Nanobody substitutions against a thioesterase domain-containing protein

The target is a thioesterase domain-containing protein from Pseudomonadota.

Target sequence: MKPIFSIPVRVYYEDTDAAGVVYYANYLKFMERARTEWLRQLGFEQDELVRRSGVLFAVRSITADFIKPARFNDLLQATVAVQRVGGASLTFAQTIERDGAALCQGEVKIACLAAGDFTPRAVPRDILERVEAHRLT

Starting nanobody, numbered sequentially along its chain: EVQLVESGGGLVQPGGSLRLSCAASGGTEIIFIMGWFRQAPGKEREFVAAIFWFSLSTAYADSVKGRFTISADNSKNTAYLQMNSLKPEDTAVYYCAKGGIRGGTDWGQGTLVTVSS

Predicted complex (target, then binder):
């Protein structure tokens, strides 16, 4: 079975409330970190994309289902799977897991934006080619 | 609808420092990215810096890299631009913005930074 891209995330005290439960917004942080690393393993760093290509990726919309809480010192996996490839956007299915069980599931749509004014732009062709090659493997 | 309000501009000598603030208010929208831009008289608006709200990853224009630092305080819905080692060419109106998903970029009103003796 082909592995889905993921990164490990350790829950630190700063991620949690007084009861040691992860704040809901921090799942979005874990998902954003995972997408950043997904892009990096394809050969693209966001700061260099701004410099070289004049574009950056930002979330356009997200839906999330919070299933079970993550707690201080949990070791989580934050997954990234490409669901759709659009002309100016990418849609991801992302899950925050603990021991293979989903704690949070989301659908995240990111838009490719011109860095100079944050307006929509087509996803650069080299990125699309890398995404397509990655999906075939 | 979220409003963006810049503050912290002013007159400063070359080599000096300023800290700009961009406070987001007036809505329930989640912020995913904030940016700073600037426009000098007679020039087009240019990118200065951006911060990804949750990961706190940053990107900078080459002209400010190493001198400017963008940061965010999520609890206050505020982004900051720490500007050090200021030069006369940094003189501009500085704008903050969040992404232009609904047919345009949401801009603040701007705050003037003047670097002069």
């Amino acid at each position: 079975m082909k592995p889905i891209f993921s990164i490990p995330v350790r829950v630190y005290y700063e991620d949690t409330d007084a009861a040691g439960v992860v704040y809901y917004a921090n799942y979005l942080k874990f998902m954003e970190r995972a997408r950043t690393e997904w892009l990096r393993q394809l050969g693209f760093e966001q700061d260099e994309l701004v410099r070289r290509s004049g574009v950056l990726f930002a979330v356009r919309s997200i839906t999330a289902d919070f299933i079970k809480p993550a707690r201080f010192n949990d070791l989580l996996q934050a997954t990234v799977a490409v669901q759709r490839v659009g002309g100016a956007s990418l849609t991801f299915a992302q899950t925050i897991e603990r021991d293979g069980a989903a704690l949070c599931q989301g659908e995240v749509k990111i838009a490719c934006l011109a860095a100079g004014d944050f307006t929509p732009r087509a996803v650069p062709r080299d990125i699309l080619e890398r995404v397509e090659a990655h999906r075939l493997t | 609808e979220v409003q963006l309000v810049e503050s912290g501009g002013g007159l400063v000598q070359p080599g000096g420092s300023l800290r700009l603030s961009c406070a987001a208010s007036g809505g329930t929208e989640i912020i995913f990215i904030m940016g700073w831009f600037r426009q000098a008289p007679g020039k087009e608006r240019e990118f200065v810096a951006a911060i990804f709200w949750f990961s706190l990853s940053t990107a900078y224009a080459d002209s400010v890299k190493g001198r400017f630092t963008i940061s965010a305080d999520n609890s206050k819905n505020t982004a900051y631009l720490q500007m050090n080692s200021l030069k006369p060419e940094d003189t501009a109106v500085y704008y903050c913005a969040k992404g232009g998903i609904r047919g345009g970029t949401d801009w603040g009103q701007g705050t003037l930074v003047t670097v002069s003796s």

All structures and binding outcomes here are computed predictions, not measurements.

What happens when the nanobody takes F52W in CDR2 and T105V in CDR3? Phe52 rests against target Gln46, and Thr105 lies on target Asp117, hydrogen-bonding to its backbone. Predicted affinity rises sharply, and both substitutions are kept. Trp52 reaches target Glu32, Gln46 and Leu56 and hydrogen-bonds to the Phe57 backbone, while Val105 meets target Phe118. The larger ring, its NH donor and the new hydrophobic pairing may all contribute.

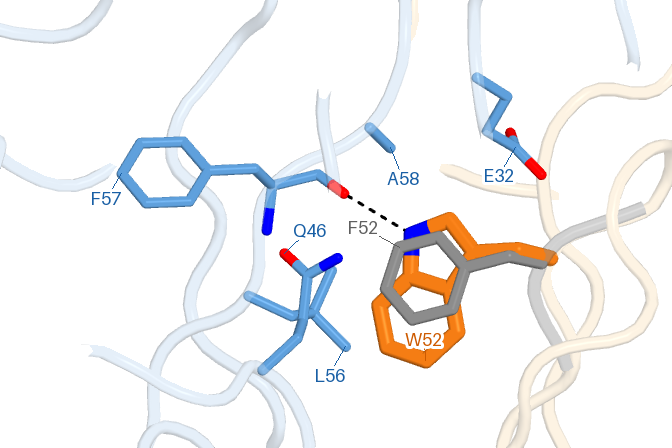
F52W beside target Glu32, Gln46, Leu56, Phe57 and Ala58, with the old side chain gray, the new one orange and target residues blue. Only one of the repeated predictions is pictured each time, with dashes for its possible hydrogen bonds; the text follows the consensus of the predictions, so the two can differ.

How do I30M and F32I in CDR1 compare? Ile30 has no stable contact, while Phe32 covers target Val59 and Ile62. Predicted affinity falls steeply, so neither is kept. Met30 also finds no partner, and Ile32 touches target Ala58 and Val59 but misses Ile62, suggesting that this hydrophobic patch needs the ring's reach.

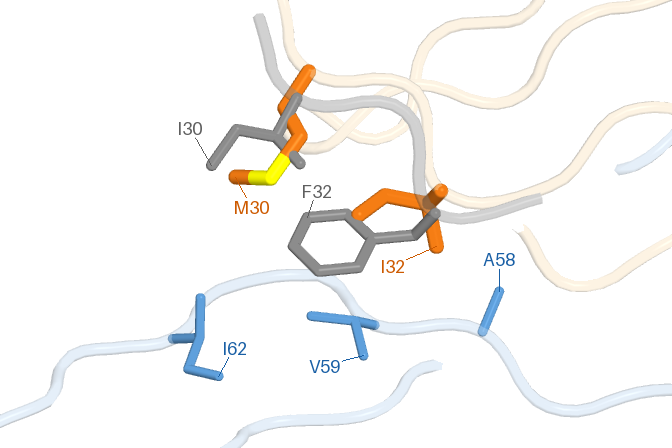
F32I and I30M, with target Ala58, Val59 and Ile62.

What about S55T in CDR2 with V105I? Ser55 hydrogen-bonds to target Glu32 through both backbone and side chain, and Val105 touches target Phe118. Predicted affinity decreases, and the pair is dropped. Thr55 contacts target Glu32 and Arg33 without those bonds, a possible cost, while Ile105 stays on Phe118.

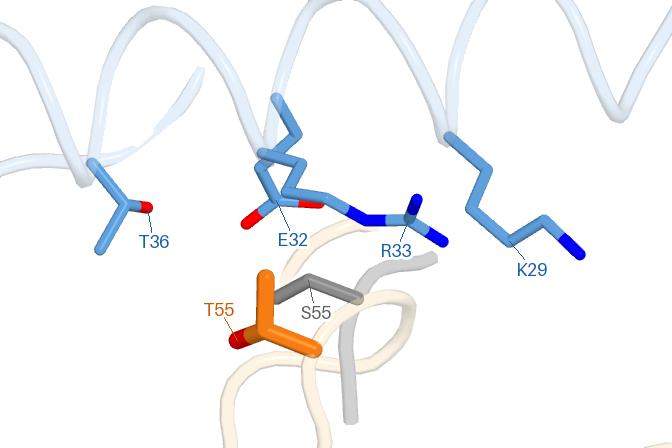
S55T near target Lys29, Glu32, Arg33 and Thr36.

Does V105I behave differently alongside G100M in CDR3? Gly100 has no consistent partner, and Val105 sits on target Phe118. Again predicted affinity falls, leaving the best design so far unchanged. Met100 makes no lasting contact, although Ile105 adds target Thr119. Both variants with Ile105 lose ground, hinting that valine fits better, but neither tests it alone.

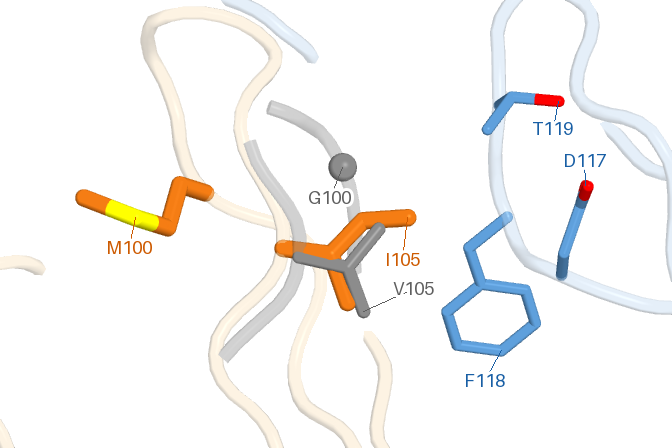
V105I and G100M, with target Asp117, Phe118 and Thr119.

What follows from S55A with R102G in CDR3? Ser55 has its hydrogen bonds to target Glu32, and Arg102 grazes target Arg60. Predicted affinity increases, making this the best design so far. Ala55 keeps the backbone bond to Glu32, so the hydroxyl appears dispensable, and binder Ile101 gains a backbone bond to target Val59. Glycine may let the loop settle against that strand while removing a positive charge near Arg60.

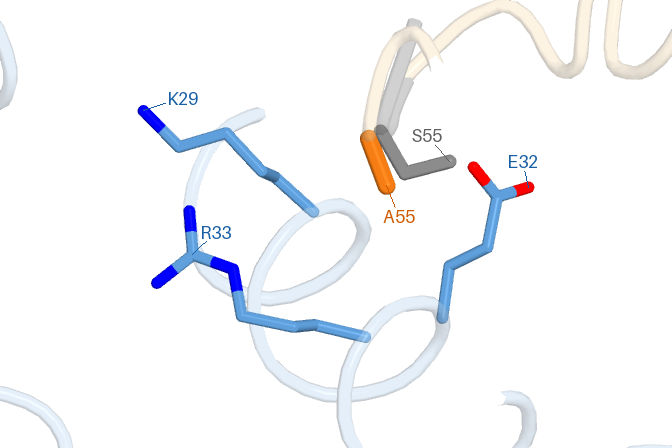
S55A near target Lys29, Glu32 and Arg33.

How does the design respond to W52L and I101T? Trp52 spans target Glu32, Gln46 and Leu56 and bonds to Phe57, while Ile101 in CDR3 pairs with the target Val59 backbone. Predicted affinity falls heavily, and both are discarded. Leu52 only skims target Gln46, Phe57 and Ala58, and Thr101 merely brushes target Arg60. Two anchoring points seem to loosen together.

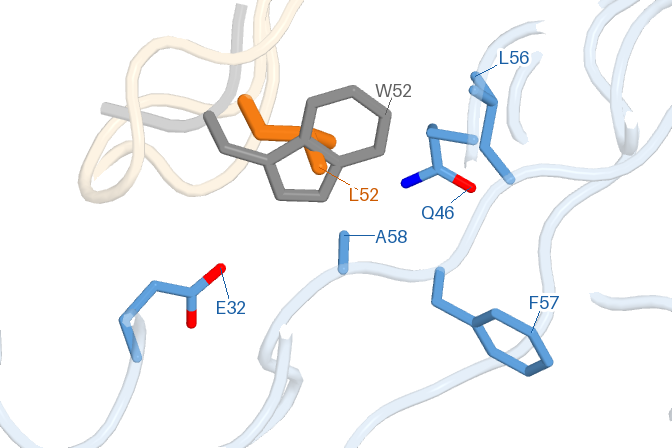
W52L with target Glu32, Gln46, Leu56, Phe57 and Ala58.

What do L56Q and A59L do in CDR2? The binder's Leu56 grazes target Glu32, and its Ala59 sits against target Asp47 and Val50. Predicted affinity decreases, so these are set aside. Gln56 remains peripheral and Leu59 adds target Gln46, but contacts with target Leu28, Val59 and Ala115 disappear elsewhere. The extra bulk may shift the whole nanobody.

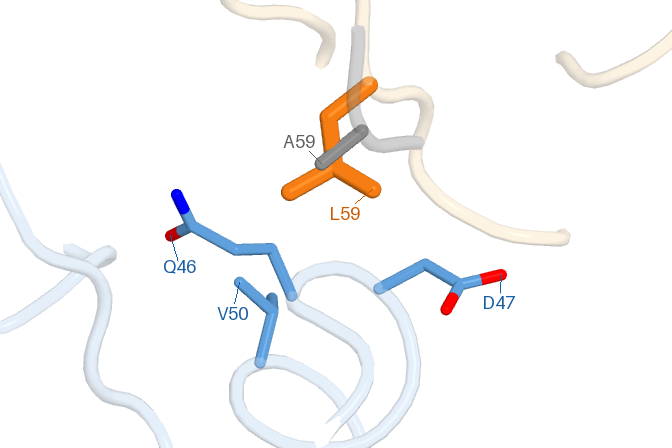
A59L with target Gln46, Asp47 and Val50.

What is the effect of G99H and G102W in CDR3? These glycines lightly touch target Phe118 and Arg60, respectively. A large fall in predicted affinity rules the pair out. His99 reaches target Leu113, but Trp102 finds no steady partner and binder Ile101 loses its backbone bond. The loop may depend on glycine's flexibility.

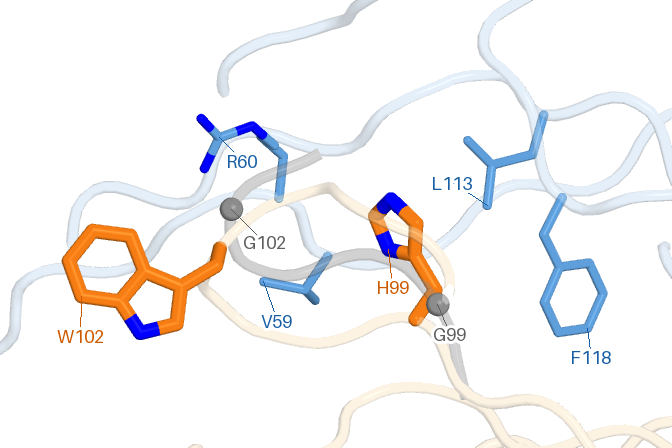
G99H and G102W, with target Val59, Arg60, Leu113 and Phe118.

How does CDR2 fare with W52K and T58Y? Trp52 fills its site beside target Gln46 and Leu56, while Thr58 just reaches target Asp47. Predicted affinity falls sharply, and the variant is dropped. No reliable binding arrangement emerges, so new contacts cannot be read, though a charged, flexible lysine seems a poor replacement for a broad ring.

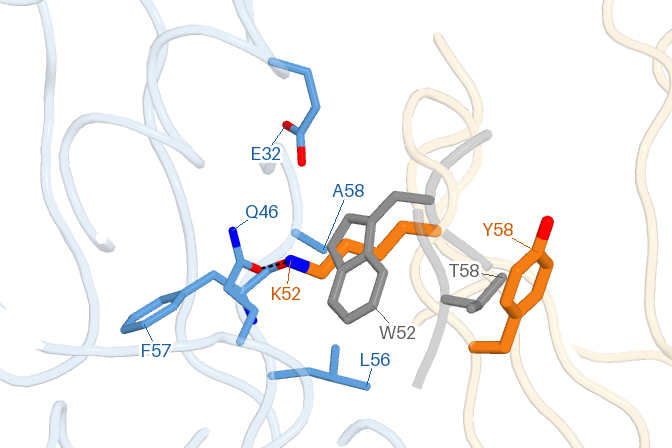
W52K and T58Y, with target Glu32, Gln46, Leu56, Phe57 and Ala58.

What if W52F is paired with S57I in CDR2? Trp52 donates its hydrogen bond to target Phe57, and Ser57 brushes target Thr36. Predicted affinity decreases greatly, and neither is retained. Ile57 now presses on Thr36, but Phe52 holds only target Gln46, and binder Ile101 loses its backbone bond. An aromatic ring alone seems insufficient at 52, although Ile57 could share the blame.

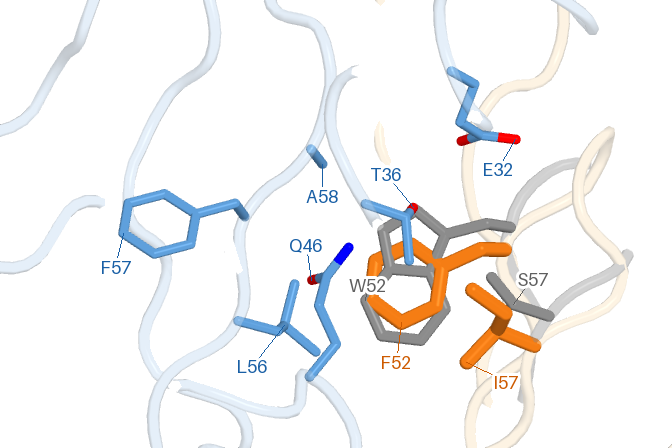
W52F and S57I, with target Glu32, Thr36, Gln46, Leu56, Phe57 and Ala58.

Where do G35S in CDR1 and F54L in CDR2 lead? Gly35 lies just within reach of target Phe118, while Phe54 rests on target Leu28 and Lys29 and bonds to Glu32 through its backbone. Predicted affinity falls steeply, and the pair is rejected. The model cannot place this variant with confidence, leaving the cause open.

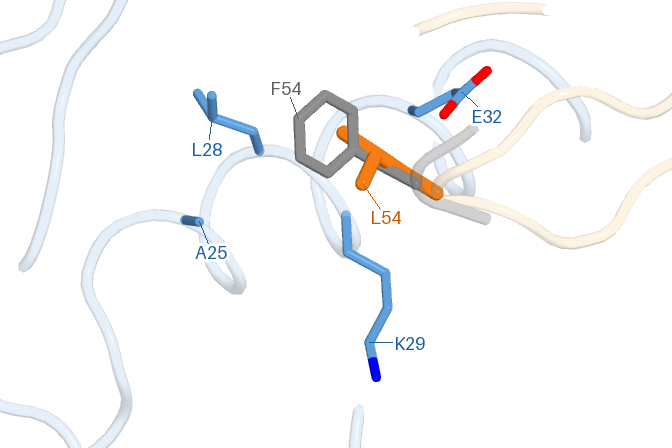
F54L with target Ala25, Leu28, Lys29 and Glu32.

What about F54H with A55Q? Phe54 covers target Leu28 and Lys29, and both old residues bond to target Glu32 through their backbones. There is a large decrease in predicted affinity, so both are dropped. With no dependable complex to inspect, a more polar ring and a crowded position 55 are only possible explanations.

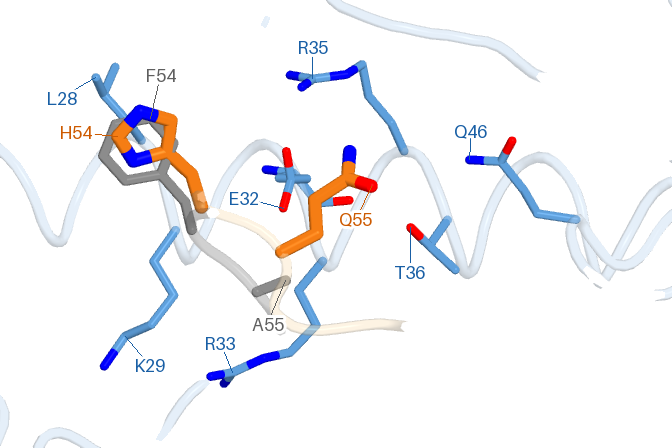
A55Q and F54H overlaid on the earlier design's pose, with target Leu28, Lys29, Glu32, Arg33, Arg35, Thr36 and Gln46.

How do A55V and L56P affect the same loop? Ala55 bonds to target Glu32, which the binder's Leu56 only grazes. Predicted affinity falls, and the best design so far stands. Val55 touches target Glu32 and Arg33 without the bond, Pro56 has no stable contact, and binder Phe32, Trp52 and Phe54 each lose a partner. Proline's rigidity, perhaps with valine's branching, may distort the loop.

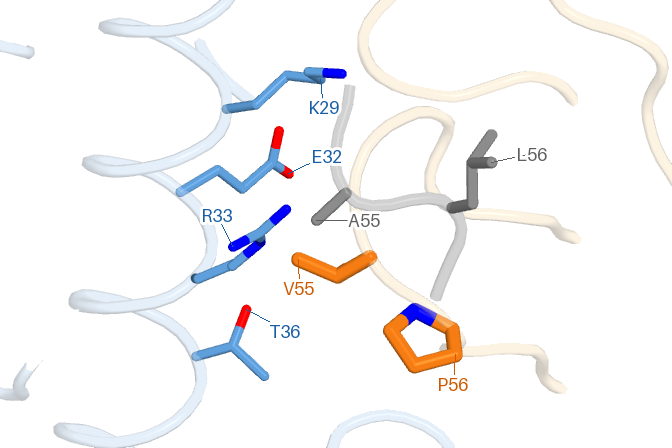
A55V and L56P, with target Lys29, Glu32, Arg33 and Thr36.

What comes of G35I with V105N? Gly35 is at the edge of target Phe118, and Val105 lies against it. Predicted affinity decreases sharply, and neither goes forward. Both new side chains touch Phe118, but the binder's framework Phe37 loses it. Isoleucine may crowd that ring, and polar asparagine probably suits it less than valine.

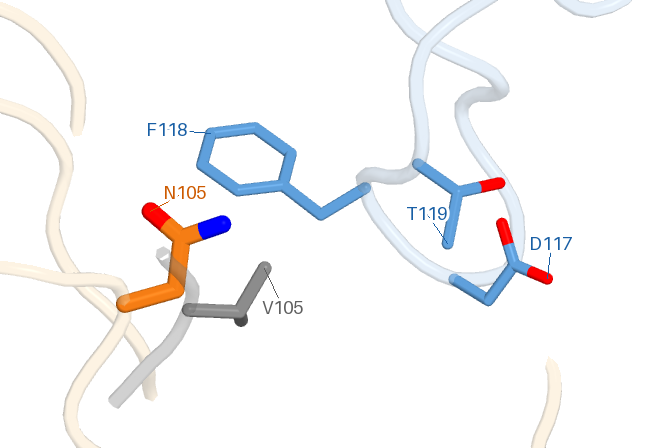
V105N with target Asp117, Phe118 and Thr119.

What do G103L and G104L bring to CDR3? Gly103 skims target Arg60, and Gly104 has no steady partner. Predicted affinity rises, and both join the best design so far. Leu103 lies against target Arg60 and Pro120, plausibly covering proline's ring and the nonpolar stretch of arginine. Leu104 makes no lasting contact, so its role is unclear.

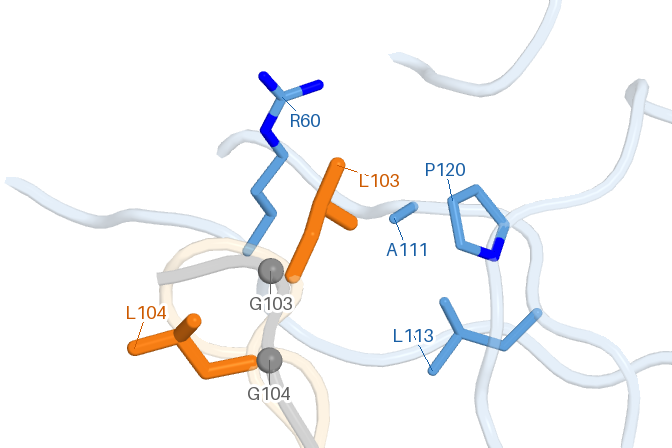
G103L and G104L, with target Arg60, Ala111, Leu113 and Pro120.

How does G35K with L103I compare? Gly35 borders target Phe118, and Leu103 contacts target Arg60 and Pro120. Predicted affinity falls a long way, and the pair is discarded. No trustworthy pose results. A long, charged lysine beside Phe118 seems the likelier problem, but isoleucine's different branching could also matter.

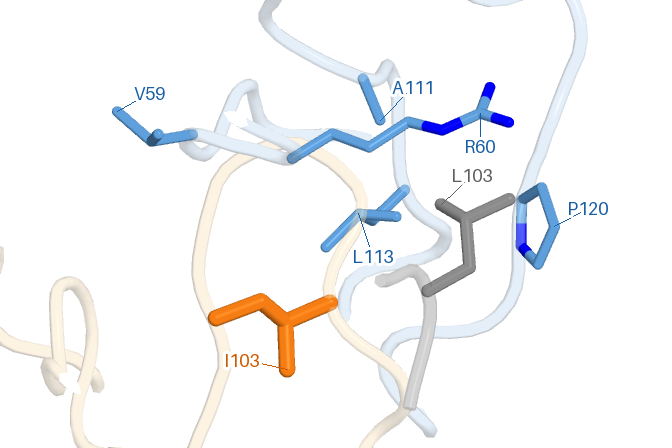
L103I overlaid on the earlier design's pose, with target Val59, Arg60, Ala111, Leu113 and Pro120.

What happens with W52E and G100I? Trp52 lies against target Glu32, Gln46 and Leu56, while Gly100 now sits loosely by target Ala58, Val59, Arg60 and Leu113. Predicted affinity decreases steeply, so both are left behind. The complex is too uncertain to interpret, but glutamate would put like charge near Glu32, and isoleucine may lack room.

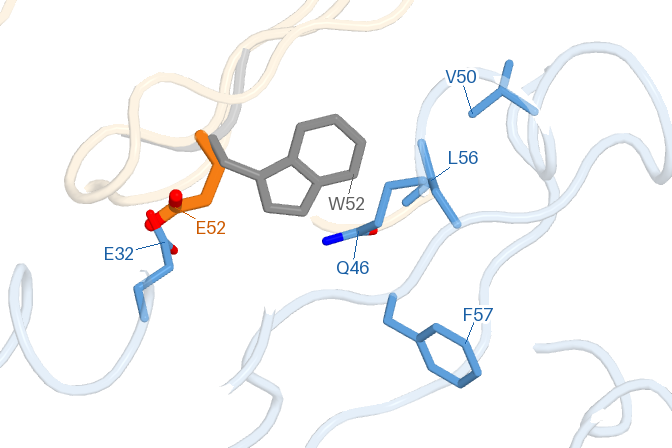
W52E overlaid on the earlier design's pose, with target Glu32, Gln46, Val50, Leu56 and Phe57.

What does F54L do when paired with A55T? Phe54 contacts target Leu28 and Lys29, and both old backbones bond to target Glu32. Predicted affinity stays about level, and the best design so far is retained. Leu54 holds Leu28 and Lys29, and Thr55 touches target Glu32 and Arg33, though both backbone bonds go. This tolerance points toward G35S as the earlier problem with F54L, and toward V105I as the one with S55T.

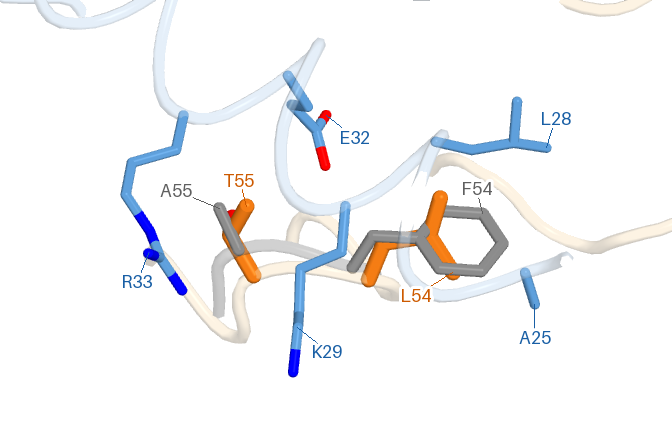
F54L and A55T, with target Ala25, Leu28, Lys29, Glu32 and Arg33.

The best design overall carries F52W, S55A, R102G, G103L, G104L and T105V. Its predicted affinity is far above the starting design's, and its interface is modeled with confidence.

Final sequence: EVQLVESGGGLVQPGGSLRLSCAASGGTEIIFIMGWFRQAPGKEREFVAAIWWFALSTAYADSVKGRFTISADNSKNTAYLQMNSLKPEDTAVYYCAKGGIGLLVDWGQGTLVTVSS

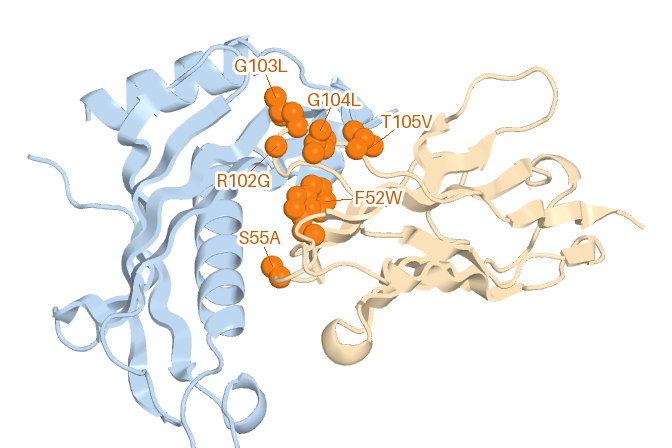
The whole final complex, with the target pale blue, the binder pale orange and side chains that differ from the start as orange spheres.

The predictions favor tryptophan at binder position 52, spanning target Glu32, Gln46 and Leu56 and bonding to the Phe57 backbone. They also favor phenylalanine at 32, over target Leu28, Val59 and Ile62. Binder position 54 suits a hydrophobic side chain against target Leu28 and Lys29, while 55 and 59 suit small ones. Target Phe118 is best surrounded by the binder's nonpolar Ile33, Phe37 and Val105, with glycine at 35 leaving room. In the framework, Phe47 covers target Val50 and Ala115, and Asp62 forms a salt bridge with target Arg51.

In CDR3, the predictions favor Ile101 and Gly102 pairing with the backbone of target Val59 and Arg60, and Leu103 covering Arg60 and Pro120. They discourage replacing binder Trp52 or Gly35, adding bulk at 99, 100 or 102, and placing proline at 56 or a polar residue at 105. Because every substitution came paired with another, these preferences remain inferences.